Researcher: The target is Fe(3+) ions import ATP-binding protein FbpC 2, from Bacillota.

Target sequence: MYPLLVENMTDEEAYIQNLNIEVNSKEVCFFMCGENFGRILFEIFCGYRKPKTDEIFVCNKDWLDLDENSRSLLNRRLFGIAAEEFPLIEFMTIEENISMPSLLDGDKTNIEELVKAFDIGYLLQKYPSDLNHREEMRCICARAFSGGRKVVVIFDLFKRMQEQSKAELAILTYHAAKSLGISALYISEDLDENYGAYDFIYKYRPEKKEFSIIDFRA

Starting binder: REEEAFERLKRKFKGVKEYERRRRRDKDEDISRQAAFIFDFKGGLVVVVVSYNLKKGKVEIRPIVFYAPPSAVEEDEEFKEFVEFAEEEFSR

Computed backbone of the complex, before any changes:
Amino acid sequence: MYPLLVENMTDEEAYIQNLNIEVNSKEVCFFMCGENFGRILFEIFCGYRKPKTDEIFVCNKDWLDLDENSRSLLNRRLFGIAAEEFPLIEFMTIEENISMPSLLDGDKTNIEELVKAFDIGYLLQKYPSDLNHREEMRCICARAFSGGRKVVVIFDLFKRMQEQSKAELAILTYHAAKSLGISALYISEDLDENYGAYDFIYKYRPEKKEFSIIDFRA
Amino acid sequence: REEEAFERLKRKFKGVKEYERRRRRDKDEDISRQAAFIFDFKGGLVVVVVSYNLKKGKVEIRPIVFYAPPSAVEEDEEFKEFVEFAEEEFSR
């Protein structure tokens, strides 16, 4: 069973050839890549871009057999997204923000588990304007894990953070993914491969138009 | 009066969750009443923020789009109908 399985993905604009991705349940994966390529991966996962690929399965469903609206719906129900394009909504409390993605699908919000995993209980009744940047990023990540999500994509969320803050958030999110039983994908050029926050890393090699893998699971 | 407009919007459109947020300042001169309307749109999730400025008597309607291209929402006839209905309700 694969939250995400991609075979032989090619995207000429991203200069990607023969990309194979396998993310199993509860695995945390880091796609170490530049901003242009990372943006393309993000657009694919958001459903904005259809890749050329032999197979792409999301939670064992054939993603390529879906029309555009059905892909967006599948991604909305199965993917959590933490990115600057998905901001906290200023006039809603943090608790309301975290629960918001689940409202349309009738999913129960796992707020108590998220409070424990992300240490955000003291923030729930605050508004986004009351938060510092570190707290804001932590809440954006927590929202991505809400409801019945199977995979969380964290896109380029670390680029304006100090080194220690990046490490803290990445490590916190890694442990949250493990404790909640949800797989996570970091897409970033700003994370250090040695933070100890990943099961494996896909590292893009532009000269070969392919990814190499660094596996920490052993 | 603005309360009646928000109530008509709630009755007209499903997925409504209303939030009131006053602007924070040393003086209470910029008071806005806001509601968020959450839609299933072509598989995506769209949060439409309707903000009524009580002092200026003006409404602002802004979509925040998740999992769908923003341009597709702006061109959608159902979204356009929502915007037109909301603007009419707050102009009474």

Modeller: Every structure and binding outcome here is a computed prediction, with nothing measured in the lab.

Researcher: What does V47T do to the binder?

Modeller: Predicted affinity falls, so the starting design remains the baseline. V47, on the binder's third strand, lies against the target's I89 and M100. Threonine is similar in size but swaps a methyl for a hydroxyl, which probably suits those nonpolar neighbours poorly. The mutant cannot be placed reliably on the target, so its contacts are unknown.

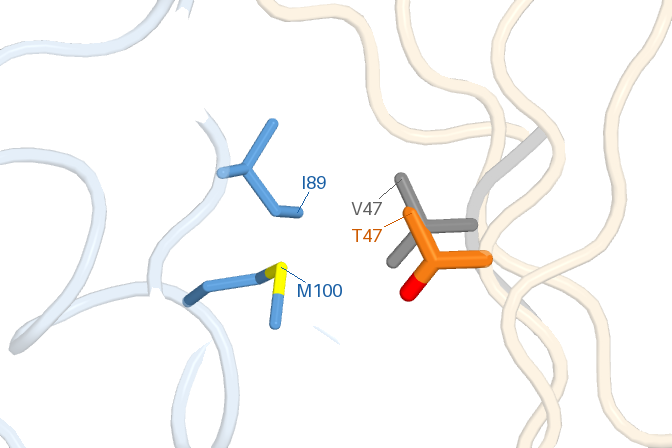
V47T beside the target's I89 and M100, with the old side chain gray, the new one orange and target residues blue. Dashes in these pictures mark polar contacts in a single prediction; the text follows the consensus of the predictions, so the two can differ.

Researcher: What about R21I/Y67F?

Modeller: Predicted affinity is about the same, and the baseline stays. On the first strand, isoleucine touches the target's F91 as arginine did. In the loop at 67, phenylalanine loses tyrosine's hydrogen bond to the target's F79 backbone and its contact with F86, but rests against F79 and keeps N75, R76 and I81. The binder's G43 also loses a backbone hydrogen bond to target R76.

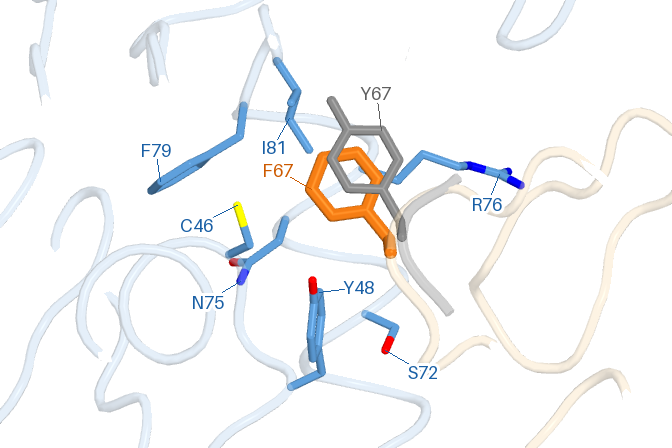
Y67F among the target's S72, N75, R76, F79 and I81.

Researcher: And F66Y/P69N?

Modeller: That brings a large predicted gain and becomes the baseline. On the fourth strand, residue 66 gives up the target's M100 but stays against F86, and its new hydroxyl can account for an added hydrogen bond to the P87 backbone. Asparagine at binder loop position 69 touches the target's Y48, as proline did, while the binder's Y67 gains contact with C46. The hydrogen bond is a plausible cause, but the two replacements share the credit.

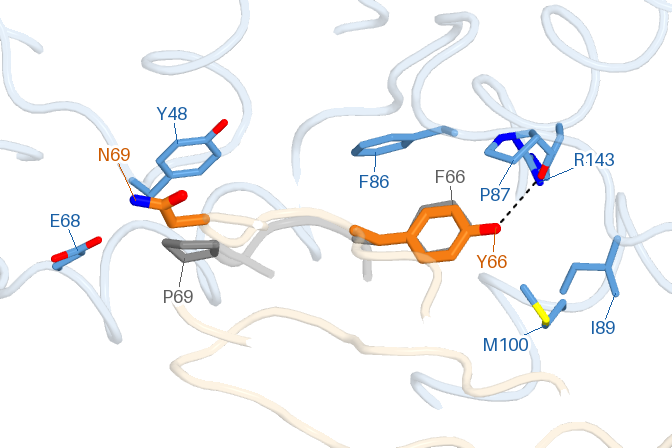
F66Y/P69N near the target's Y48, F86, P87 and M100.

Researcher: How does G43M/Y66M compare with that?

Modeller: Predicted affinity falls sharply. Methionine at loop position 43 reaches the target's N69, but the backbone hydrogen bonds from binder residues 43 and 44 to target R76 disappear. Methionine at 66 only grazes the target's F86 and M100 and has no hydroxyl for P87. Losing the glycine's flexibility or the aromatic ring could each be responsible.

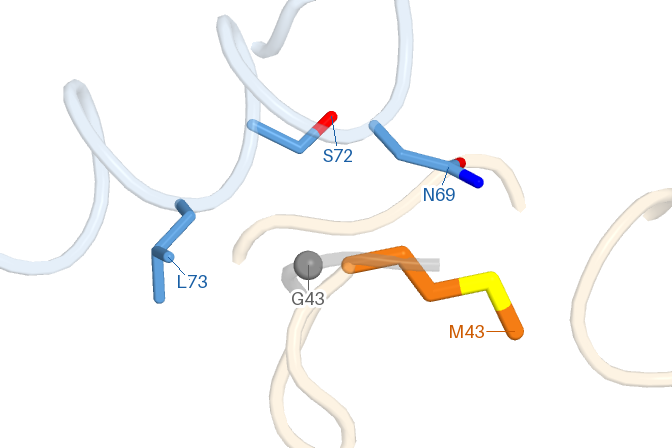
G43M beside the target's N69, S72 and L73.

Researcher: What happens with G44K?

Modeller: There is no real predicted change. At the start of the third strand, glycine's backbone hydrogen bond to the target's R76 gives way to a lysine that forms a salt bridge with E68, hydrogen bonds to N69 and touches S72. Meanwhile, the binder's Y67 loses its hold on target C46, S72 and R76. The gains and losses may cancel, and G44 stays.

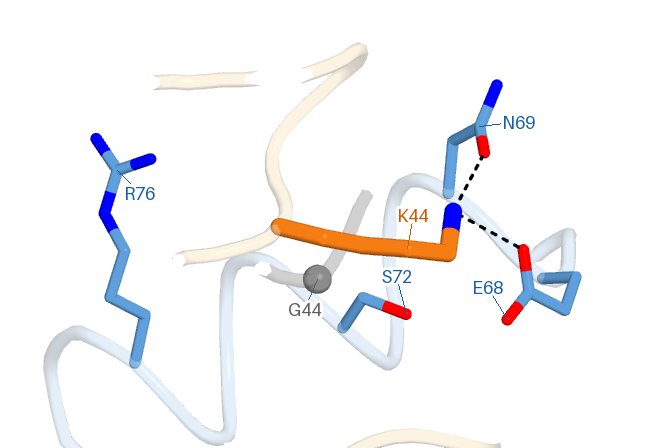
G44K with the target's E68, N69, S72 and R76.

Researcher: Does R21K make a difference?

Modeller: Predicted affinity holds level, so arginine stays. Both positively charged side chains lie against the target's F91 and form a salt bridge with E96. Lysine adds a hydrogen bond to the target's Y127, with no evident benefit.

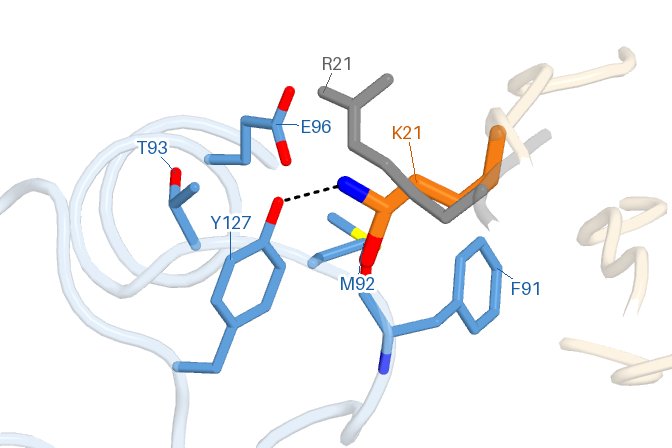
R21K near the target's F91, E96 and Y127.

Researcher: What comes of V49W?

Modeller: A large predicted loss. This third-strand position touches the target's F91 with either side chain, but with tryptophan there, the binder's Q34 loses its own contact with F91. The bulky indole may crowd a spot that valine already fills adequately.

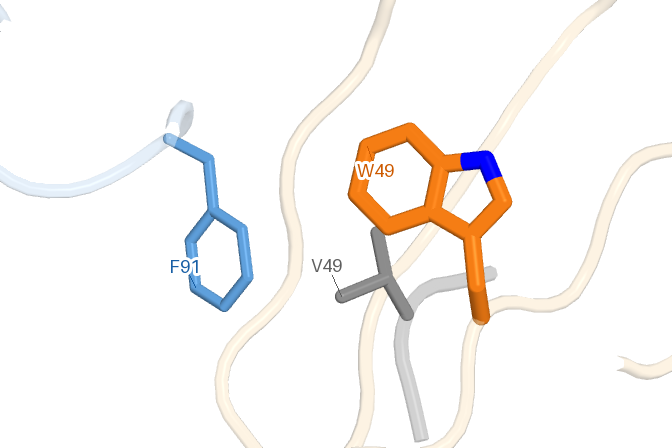
V49W next to the target's F91.

Researcher: And D40E/E84K?

Modeller: The prediction hardly moves, and neither is kept. On the second strand, glutamate preserves aspartate's salt bridge with the target's R76, suggesting that either length of acid will serve. Residue 84, in the binder's third helix, has no lasting contact with the target before or after its charge is reversed.

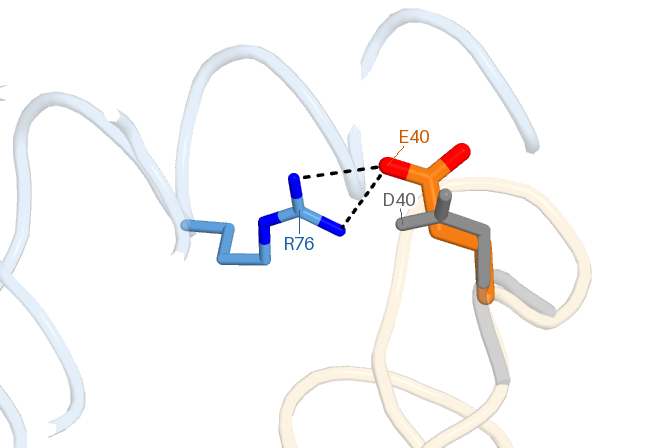
D40E with the target's R76.

Researcher: How does P70L fare?

Modeller: It gives a predicted loss. Proline, in the binder's second helix, rests against the target's Y48, whereas leucine finds no stable partner. The binder's Y67 also loses target C46, and new contacts elsewhere with L103 and L104 do not compensate. Proline's rigid ring may help hold this stretch against the target.

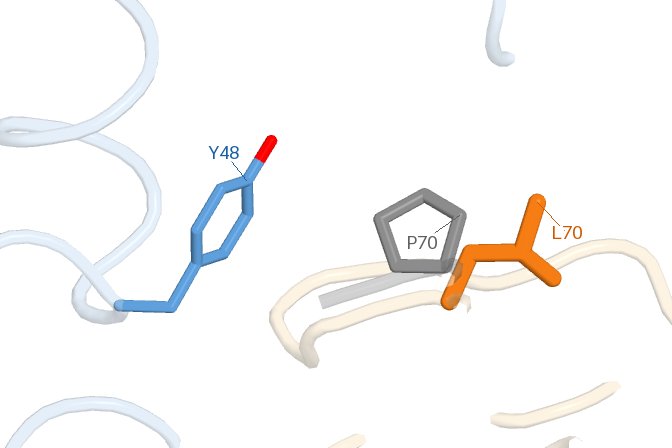
P70L beside the target's Y48.

Researcher: What about K42N?

Modeller: Predicted affinity is essentially unchanged, and lysine stays. This loop residue touches the target's N69 either way, so its positive charge seems dispensable.

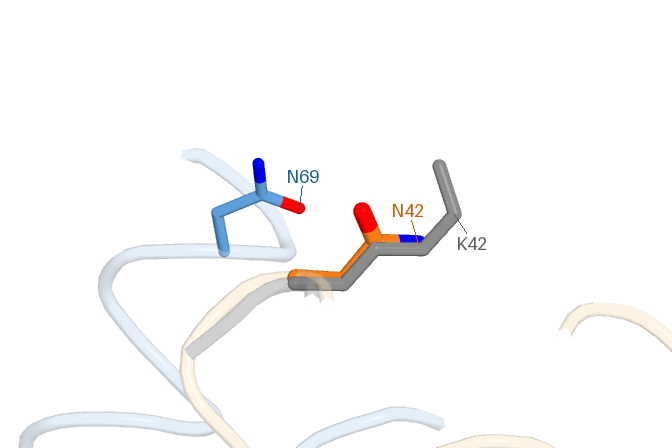
K42N beside the target's N69.

Researcher: What does Q34S do?

Modeller: Predicted affinity rises, and this mutant becomes the baseline. On the second strand, serine touches the target's F91 as glutamine did. Elsewhere, the binder's Y19 gains contact with target L104, and its V47 with M100. A smaller side chain may let the sheet settle more snugly, though the contact at 34 itself does not explain the gain.

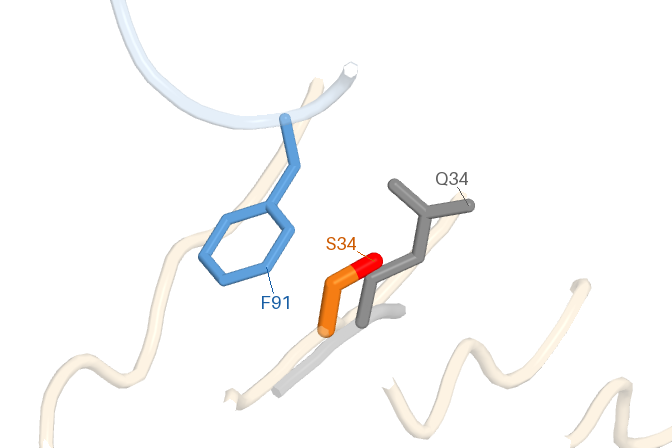
Q34S next to the target's F91.

Researcher: And E20L on that background?

Modeller: The result is a predicted gain, and it is carried forward. This first-strand glutamate lay against the target's F91 with its negative charge close to that of E96. Leucine removes the likely repulsion and offers a nonpolar surface to both F91 and M92. The binder's R22 also gains a hydrogen bond to the F91 backbone and a contact with Y127, although its V47 loosens from M100.

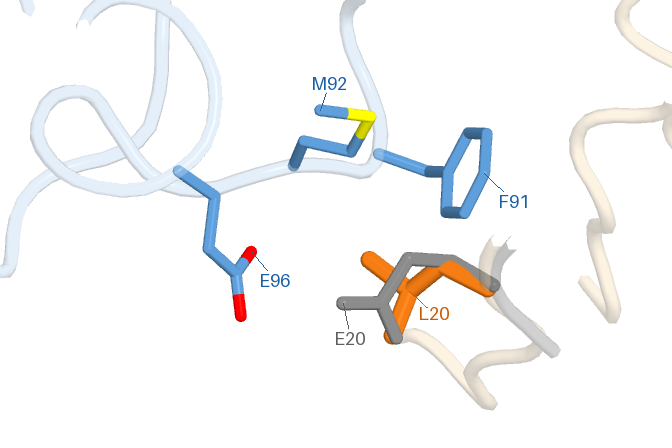
E20L with the target's F91, M92 and E96.

Researcher: How about G44L/I64V?

Modeller: Predicted affinity falls a long way. Leucine at 44 loses the backbone hydrogen bond to the target's R76 and only brushes it and N69, without the polar contacts lysine made there. On the fourth strand, shortening isoleucine to valine forfeits steady contact with target P87 and I89. The binder's Y67 also loses its hydrogen bond to the F79 backbone. Either replacement could be to blame.

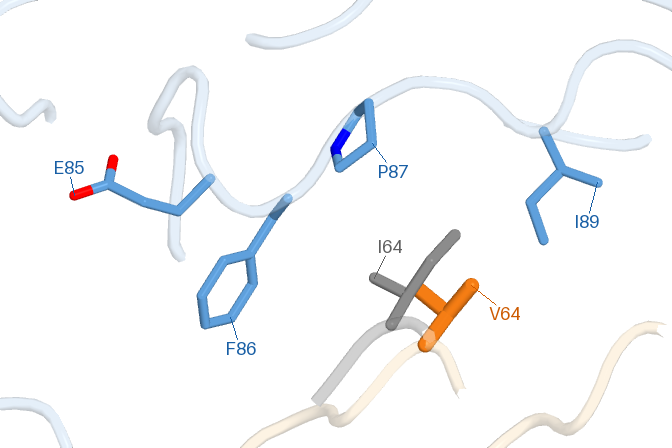
I64V near the target's F86, P87 and I89.

Researcher: What is the outcome for R22Y?

Modeller: A predicted loss. This first-strand arginine forms a salt bridge with the target's E96 and a hydrogen bond to the F91 backbone, while lying against F91 and Y127. Tyrosine still touches both rings and adds M92, but makes neither polar interaction. The extra nonpolar contact apparently cannot replace them.

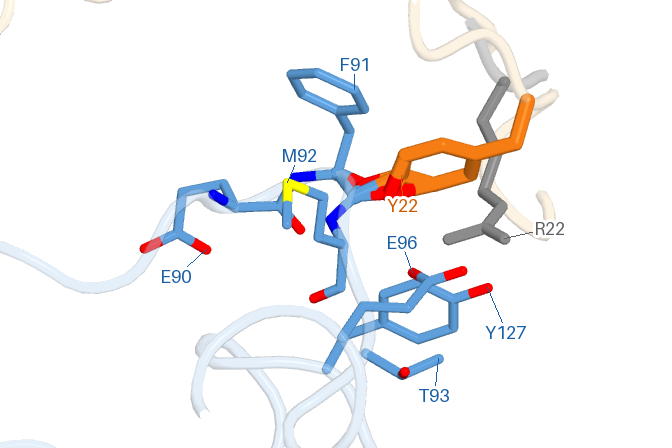
R22Y among the target's F91, M92, E96 and Y127.

Researcher: And K42N/Y67F together?

Modeller: They leave predicted affinity about where it was, and the baseline stands. Asparagine again touches the target's N69. Phenylalanine trades the hydrogen bond to the target's F79 backbone and the F86 contact for nonpolar contact with F79, while remaining against C46, N75, R76 and I81. The tyrosine hydroxyl looks optional.

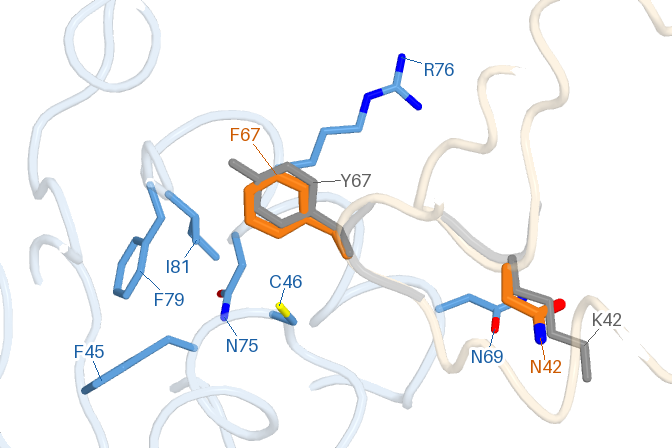
K42N/Y67F with the target's C46, N69, N75, R76, F79 and I81.

Researcher: What about V47I/Y67F?

Modeller: There is neither a predicted gain nor a loss, so the pair is not adopted. In this baseline, V47 only skims the target's I89 and M100; the longer isoleucine makes firmer contact with M100, and phenylalanine at 67 behaves as before. Given the earlier result with threonine, position 47 seems to care more about being nonpolar than about exact size.

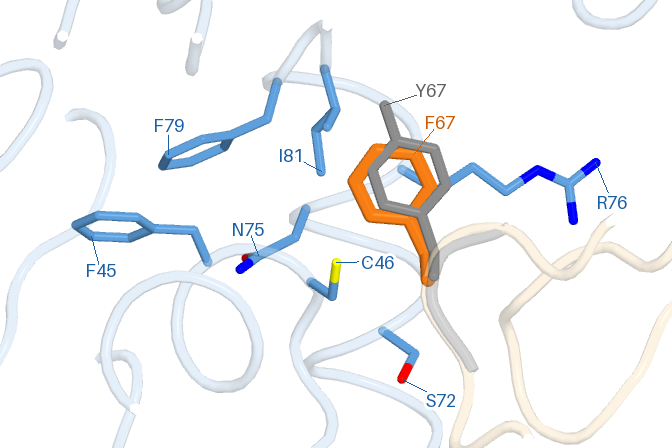
Y67F among the target's C46, S72, N75, R76, F79 and I81.

Researcher: And Y67L?

Modeller: The predicted loss is large. Leucine still touches the target's C46, R76 and I81, but loses N75, F86 and the hydrogen bonds to S72 and F79. The binder's G44 also loses its backbone hydrogen bond to R76. Since phenylalanine is tolerated, this pocket appears to need a broad, flat ring, with hydrophobicity alone falling short.

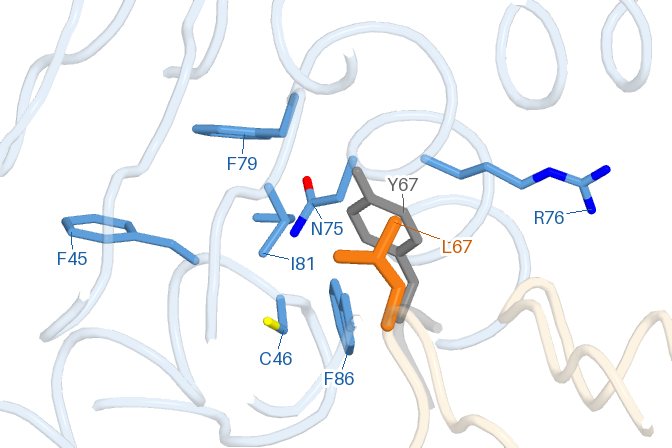
Y67L among the target's C46, N75, R76, F79, I81 and F86.

Researcher: Which design comes out best overall?

Modeller: The one carrying E20L/Q34S/F66Y/P69N, with a confidently modelled interface and a large predicted gain over the start.

Final binder: REEEAFERLKRKFKGVKEYLRRRRRDKDEDISRSAAFIFDFKGGLVVVVVSYNLKKGKVEIRPIVYYANPSAVEEDEEFKEFVEFAEEEFSR

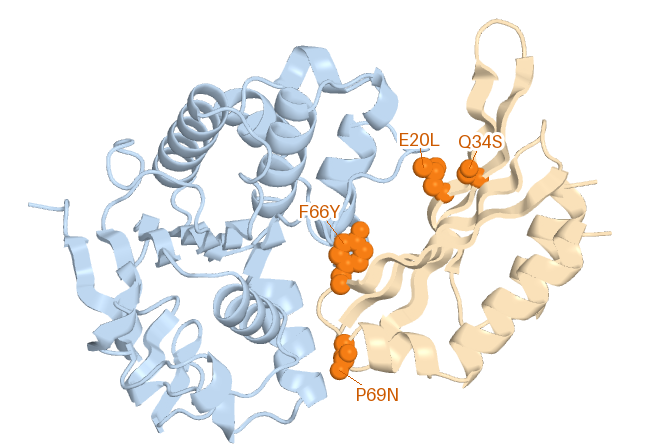
The final complex, with the target pale blue, the binder pale orange and the side chains that differ from the start as orange spheres.

Researcher: What does this target want from a binder?

Modeller: The predictions favor a sheet that covers the target's nonpolar surface, with polar interactions at its edges. Around the target's F91, they favor leucine at binder position 20, small side chains such as serine at 34 and valine at 49, and arginine at 22 to pair with E96. Nonpolar residues suit 47, near the target's M100, and isoleucine at 64 covers P87 and I89, though its evidence comes from a double mutant.

Toward the other end, they favor an aromatic ring at binder position 67, against the target's N75, R76 and I81, and proline at 70. Tyrosine at 66 and asparagine at 69 are supported as a pair. The target's R76 is met by an acid at 40 and by the backbone of G44, although lysine is tolerated at 44. Binder positions 21 and 42 appear forgiving.

The predictions argue against a negative charge at 20 beside the target's E96, a polar side chain at 47, bulk at 49, and giving up the arginine at 22, the ring at 67 or the proline at 70.